# Editing a minibinder against a mannose-6-phosphate isomerase domain protein

A methionine flanked by leucines lies on the β-strands that form the floor of this binding site, with loops and charged side chains around the rim. The target is a mannose-6-phosphate isomerase type II C-terminal domain-containing protein from a Chloroflexota bacterium, and the binder is a helical protein of 89 residues.

Target sequence: MAGSSDVTVESALTSTGPSALAEPYLERIAKPWGEELILTRGAHSVVKMLRIRPHCRLSLQYHRHKHESLMLLDGGALLSLGANTRRLRREPLVAGVRRDIRAGMLHRLSAGASGADILEVASRLPGDAEDIVRLADDYGRAPSAESRALSTD

Starting binder: MMNLTEVILRIYARARKYDPEAAKMVVFLLRKRLEKKADKNGNIDLDKAAKAARQFIKNMPGGEFKAFYESLKIALEAVEEMQEEEKKQ

Every structure and binding outcome here is computed rather than measured. Each variant is built on and compared with the working design, meaning the best design so far. Edits always refer to binder residues.

## 1. F65S

Binder Phe65 sits in a loop, resting against target Thr40, Ser45 and Val47. Relative to the working design, F65S is predicted to weaken the association greatly. The model can no longer place the binder reliably, probably because serine is too small and polar to replace the ring.

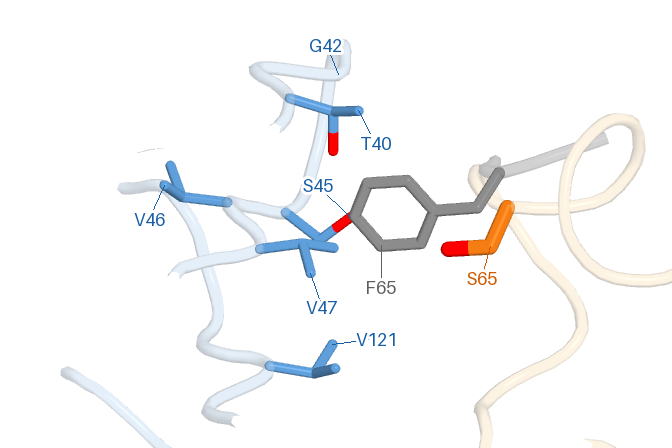
F65S beside target Thr40, Ser45 and Val47, with the old side chain gray, the new one orange and target residues blue. These views use one predicted model apiece and draw its polar contacts as dashes; the text counts only contacts that most of the models share.

## 2. F65E

The same ring, lying on target Thr40, Ser45 and Val47, now becomes glutamate. Given F65E, the variant is expected to fall far short of the working design. Again no dependable binding arrangement emerges, suggesting that a longer, charged side chain is no substitute for a broad nonpolar face.

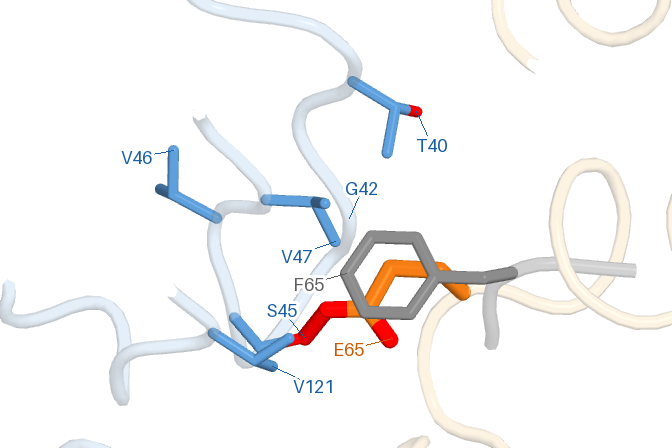
F65E with target Thr40, Gly42, Ser45 and Val47.

## 3. N59F

Asn59, in binder helix 3, touches target Met71 and Arg98 and hydrogen-bonds to the backbone of Gly96. Once N59F is introduced, the modelled interaction strengthens greatly, and the edit is kept. The ring spreads across target Ser69, Leu70, Met71, Arg98, Leu119 and Val121. Burying this largely hydrophobic patch apparently outweighs the lost hydrogen bond.

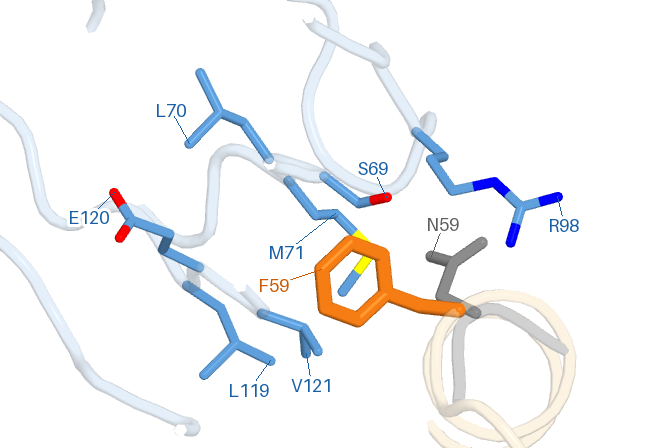
N59F with target Ser69, Met71, Arg98, Leu119 and Val121.

## 4. F56A

One helical turn away, binder Phe56 covers target Met71, Leu73 and Leu119. Introduced into this binder, F56A is a predicted setback for binding. Alanine only grazes target Met71, which probably leaves the nonpolar floor poorly covered.

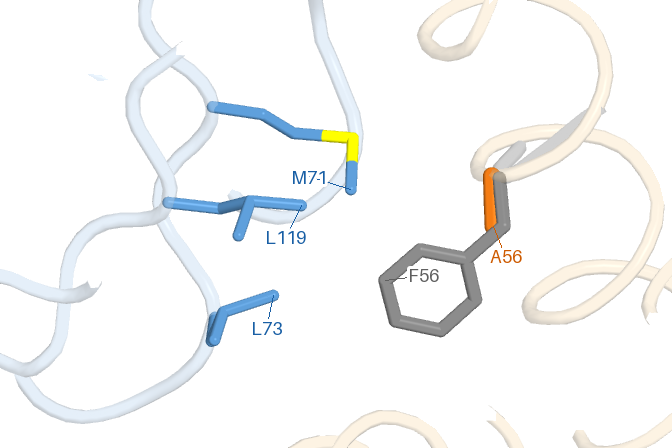
F56A with target Met71, Leu73 and Leu119.

## 5. Q55M

Gln55, also in binder helix 3, lies against target Gly96. Our model suggests that Q55M hinders recognition of the target. Methionine keeps that contact and adds target Met71, while binder Arg33 loses touch with target Leu73. This exchange does not clearly explain the decline.

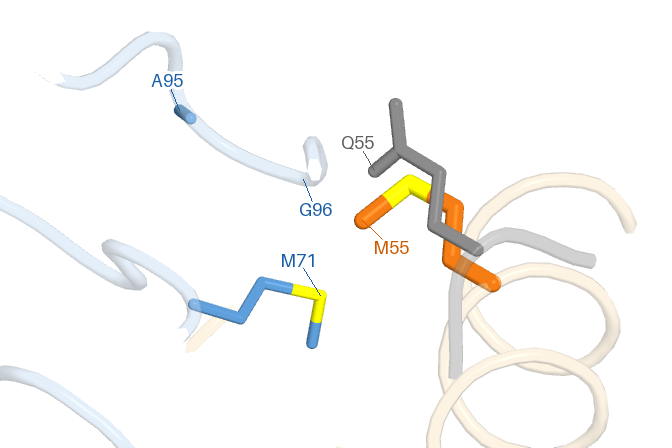
Q55M with target Met71, Ala95 and Gly96.

## 6. M25I

Met25, in binder helix 2, rests on target Leu39. With M25I, the complex is predicted to form more readily, and the edit joins N59F in the working design. Isoleucine reaches target Pro24 as well as Leu39, and binder Phe65 gains contact with target Val46. A branched, less flexible side chain may fit this nonpolar spot more snugly.

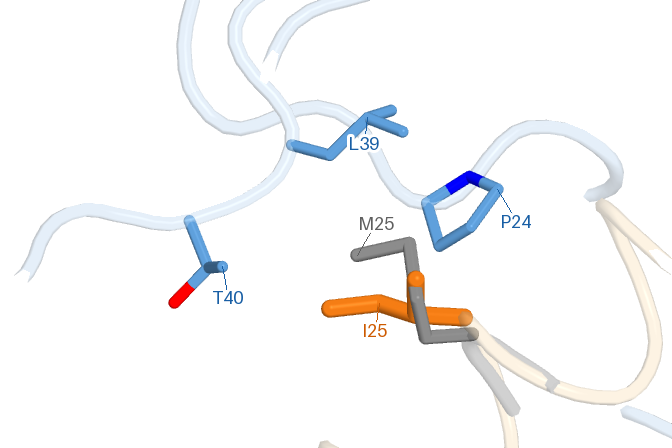
M25I with target Pro24, Leu39 and Thr40.

## 7. F28Y + R33E

In binder helix 2, Phe28 touches target Glu23, Pro24 and Met49, while Arg33 touches target Leu73 and Ala95. Relative to the working design, the pair sharply weakens the computed association.

Tyr28 keeps the same partners, Glu33 only brushes target Leu73, and binder Lys36 trades its salt bridge with target Asp74 for a hydrogen bond to the Leu73 backbone. A new negative charge near that aspartate may be unfavorable, but the tyrosine hydroxyl could also contribute.

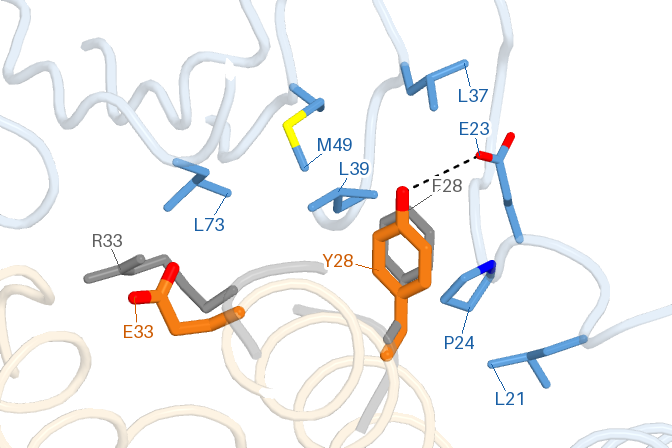
F28Y + R33E with target Glu23, Pro24, Met49 and Leu73.

## 8. Y12I

Tyr12, in binder helix 1, has no consistent contact with the target. Given Y12I, the variant is expected to roughly equal the working design, which stays as it is. Isoleucine just skims target Leu13, so the position seems peripheral.

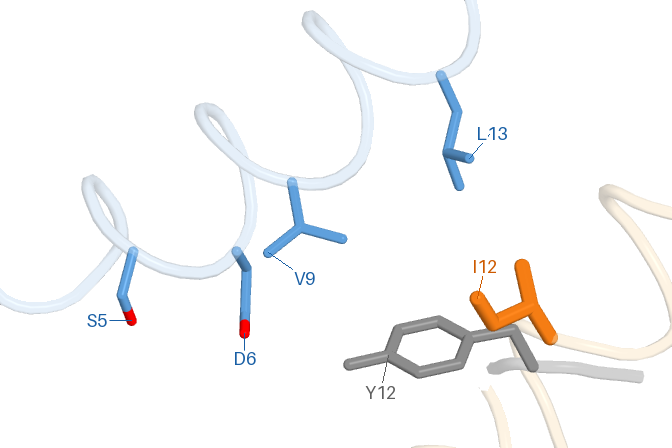
Y12I with target Val9 and Leu13.

## 9. M60F

Binder Met60, a loop residue, leans on target Val121. Once M60F is introduced, the predicted interaction persists essentially unaltered, and the edit is not kept. The ring adds target Val47 and Leu119, but binder Leu29, Glu64 and Phe65 lose packing against target Leu39, Ser45 and Thr40, respectively. The gains and losses may cancel.

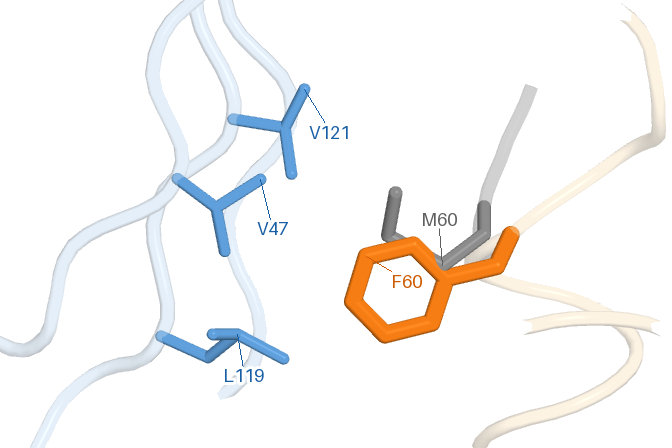
M60F with target Val47, Leu119 and Val121.

## 10. E64I

Binder Glu64 nestles against a target loop, hydrogen-bonding to the backbone of Ala43, His44 and Ser45 and to the Ser45 side chain. In this binder, E64I is a setback for modelled binding. Isoleucine makes only glancing contact with target Ser45. A carboxylate can accept hydrogen bonds from backbone amides and a hydrocarbon cannot, which likely explains the loss.

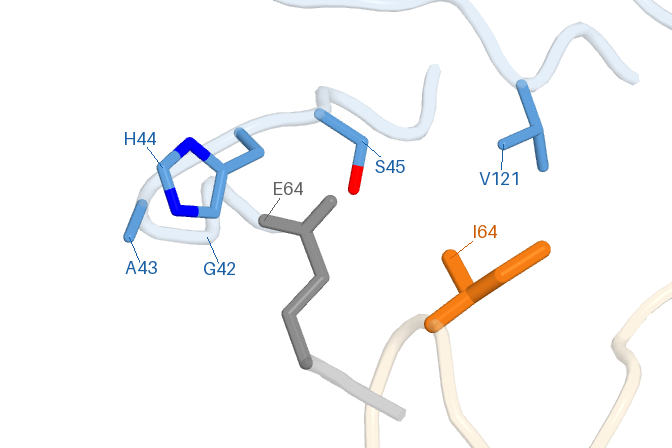
E64I with target Gly42, Ala43, His44 and Ser45.

## 11. L29I + F65E

Leu29, in binder helix 2, contacts target Leu39 and Leu119, while binder Phe65 now spans target Thr40 to Gly42 and Ser45 to Val47. Our model suggests that the pair severely hinders recognition.

Ile29 retains only target Leu119. Glu65 hydrogen-bonds to target Thr40, Ser45 and the Gly42 backbone, but its neighbor Glu64 loses its bonds to target Ala43 and His44. Since F65E alone does poorly in variant 2, it is the likelier cause, and the effect of L29I remains unknown.

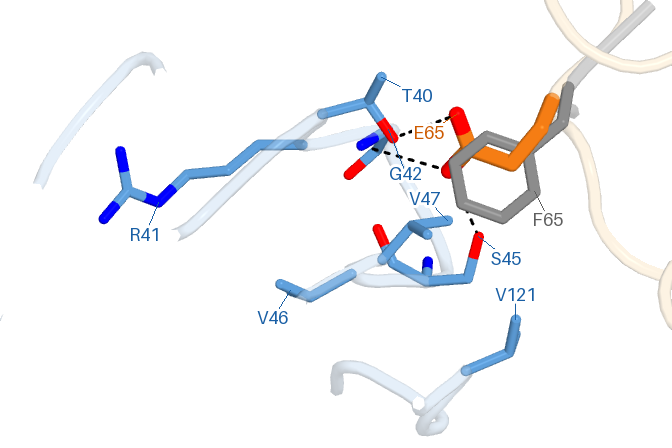
F65E with target Thr40, Gly42, Ser45 and Val47.

## 12. R33H + F59V

Binder Arg33 meets target Leu73 and Ala95, and binder Phe59 covers the patch around target Met71, Leu119 and Val121. With R33H + F59V, the complex is expected to form much less readily.

His33 keeps both partners and adds a hydrogen bond to the target Leu73 backbone, whereas Val59 reaches only target Arg98. The uncovered patch is a plausible cause, although the edits are not tested separately.

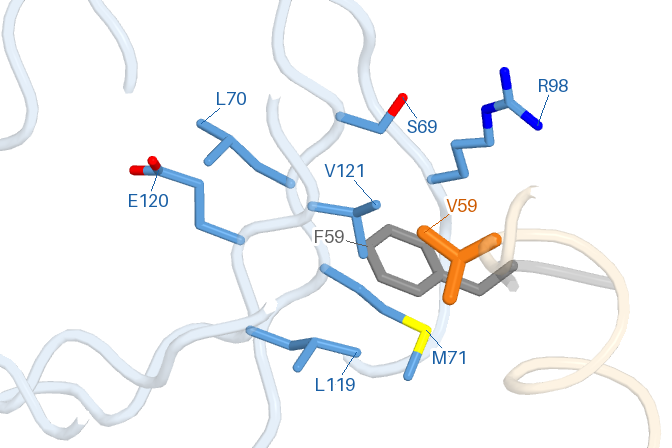
F59V with target Met71, Arg98, Leu119 and Val121.

## 13. L9F + F59L

Leu9, in binder helix 1, touches target Leu13, while binder Phe59 lies across the strands around target Met71. Relative to the working design, these edits are predicted to weaken the association.

Phe9 finds no lasting partner. Leu59 holds most of the patch but misses target Leu70 and Glu120. Leucine may replace the ring better than valine does, though the accompanying edits blur that comparison, and either change here could be costly.

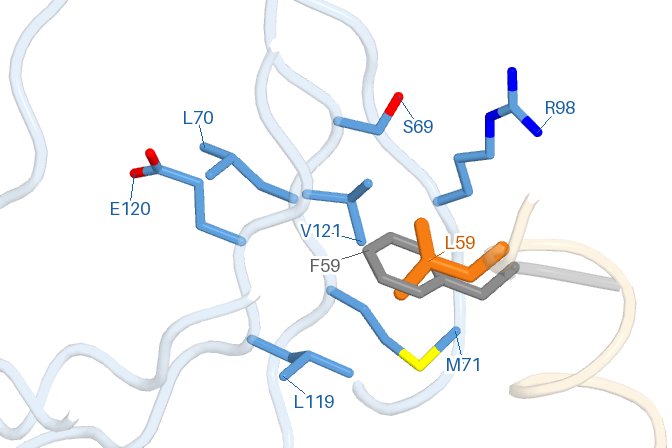
F59L with target Leu70, Met71, Leu119 and Glu120.

## 14. F65S

Serine again replaces binder Phe65, which covers target Thr40 to Gly42 and Ser45 to Val47, this time with Ile25 and Phe59 present. Given F65S, the variant is expected to fall far below the working design. Ser65 makes no stable contact, and binder Glu64 loses its hydrogen bonds to target Ser45. The ring therefore seems both to bury surface and to position its neighbor.

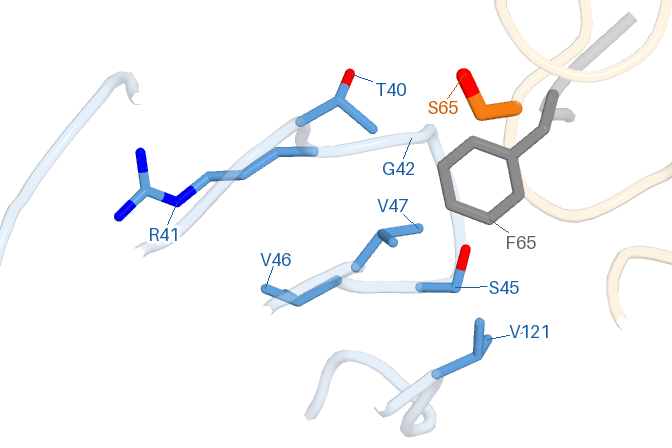
F65S with target Thr40, Arg41, Ser45 and Val47.

## 15. E64L

Binder Glu64, hydrogen-bonded to target Ala43, His44 and Ser45, becomes leucine. Once E64L is introduced, the computed interaction weakens. Like isoleucine, leucine scarcely reaches target Ser45. A similar result from differently shaped side chains points to the missing polar group as the reason.

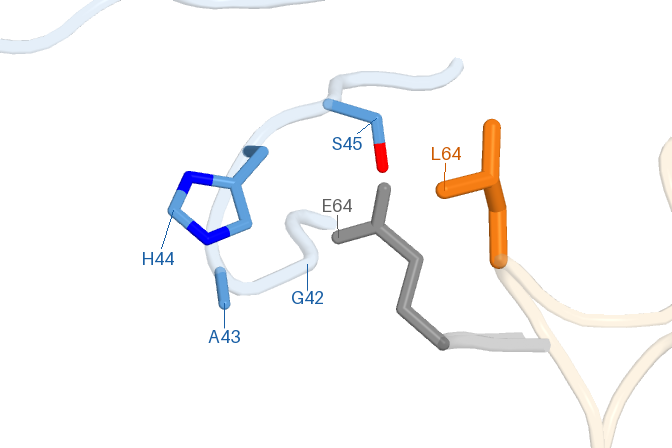
E64L with target Gly42, Ala43, His44 and Ser45.

## 16. I8L + M60F

Ile8, in binder helix 1, has no regular target partner, and binder Met60 touches target Val121. Introduced together, the edits are about neutral for predicted binding, and neither is kept.

Leu8 lightly brushes target Leu21, and Phe60 again adds target Val47 and Leu119. The packing losses of variant 9 recur, while binder Phe65 gains target Val121 and binder Phe68 gains target Thr40. Contacts appear to be redistributed without net benefit.

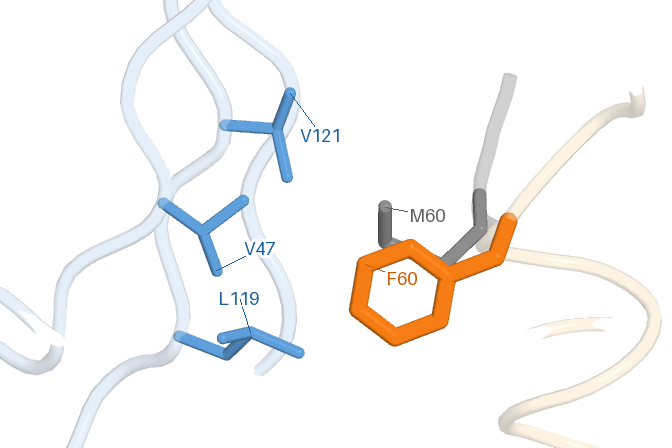
M60F with target Val47, Leu119 and Val121.

## 17. R33M + F68I

Binder Arg33 rests on target Leu73 and Ala95, while Phe68, in binder helix 4, only grazes target Val47. Our model suggests that the pair enhances recognition, and both edits are carried forward.

Met33 lies against target Leu73, Ile68 skims target Thr40, and binder Leu29 loses target Leu39. An uncharged side chain may suit target Leu73 better, but the contacts do not explain the gain, and neither edit can be credited alone.

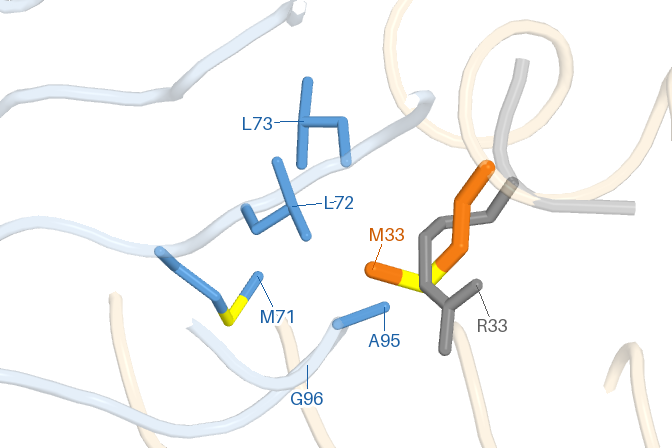
R33M with target Leu72, Leu73 and Ala95.

## The final design

The best design overall is variant 17, carrying M25I + R33M + N59F + F68I. It is predicted to bind far better than the starting binder, and its interface is modelled with confidence.

Final binder: MMNLTEVILRIYARARKYDPEAAKIVVFLLRKMLEKKADKNGNIDLDKAAKAARQFIKFMPGGEFKAIYESLKIALEAVEEMQEEEKKQ

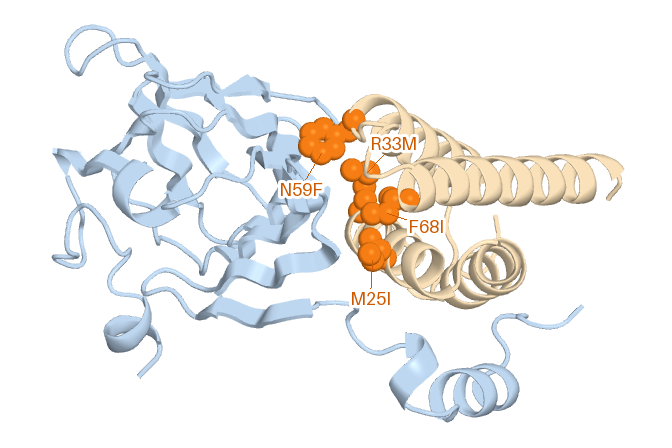
The final complex, with the target pale blue, the binder pale orange and side chains that differ from the start as orange spheres.

## What this target wants from a binder

The predictions favor broad hydrophobic cover of the target's strands, supplied by phenylalanines at binder positions 56, 59 and 65. The first two share target Met71 and Leu119, and the third lies over Thr40, Ser45 and Val47. At binder position 25, isoleucine is preferred to methionine beside target Pro24 and Leu39. Binder Met33 and Ile68 are favored as a pair.

The rim calls for polar partners. Binder position 64 does better with glutamate, hydrogen-bonded to the target's Ala43 to Ser45 stretch, than with either hydrophobic replacement. Binder Lys32 and Lys36 form modelled salt bridges with target Asp117 and Asp74, though neither is tested directly.

The predictions argue against shrinking those three phenylalanines, making position 65 polar, putting methionine at position 55, or combining Tyr28 with Glu33. Extra bulk at position 60 and the edits tried at 8 and 12 bring no evident gain, so weigh each new contact against what it displaces elsewhere.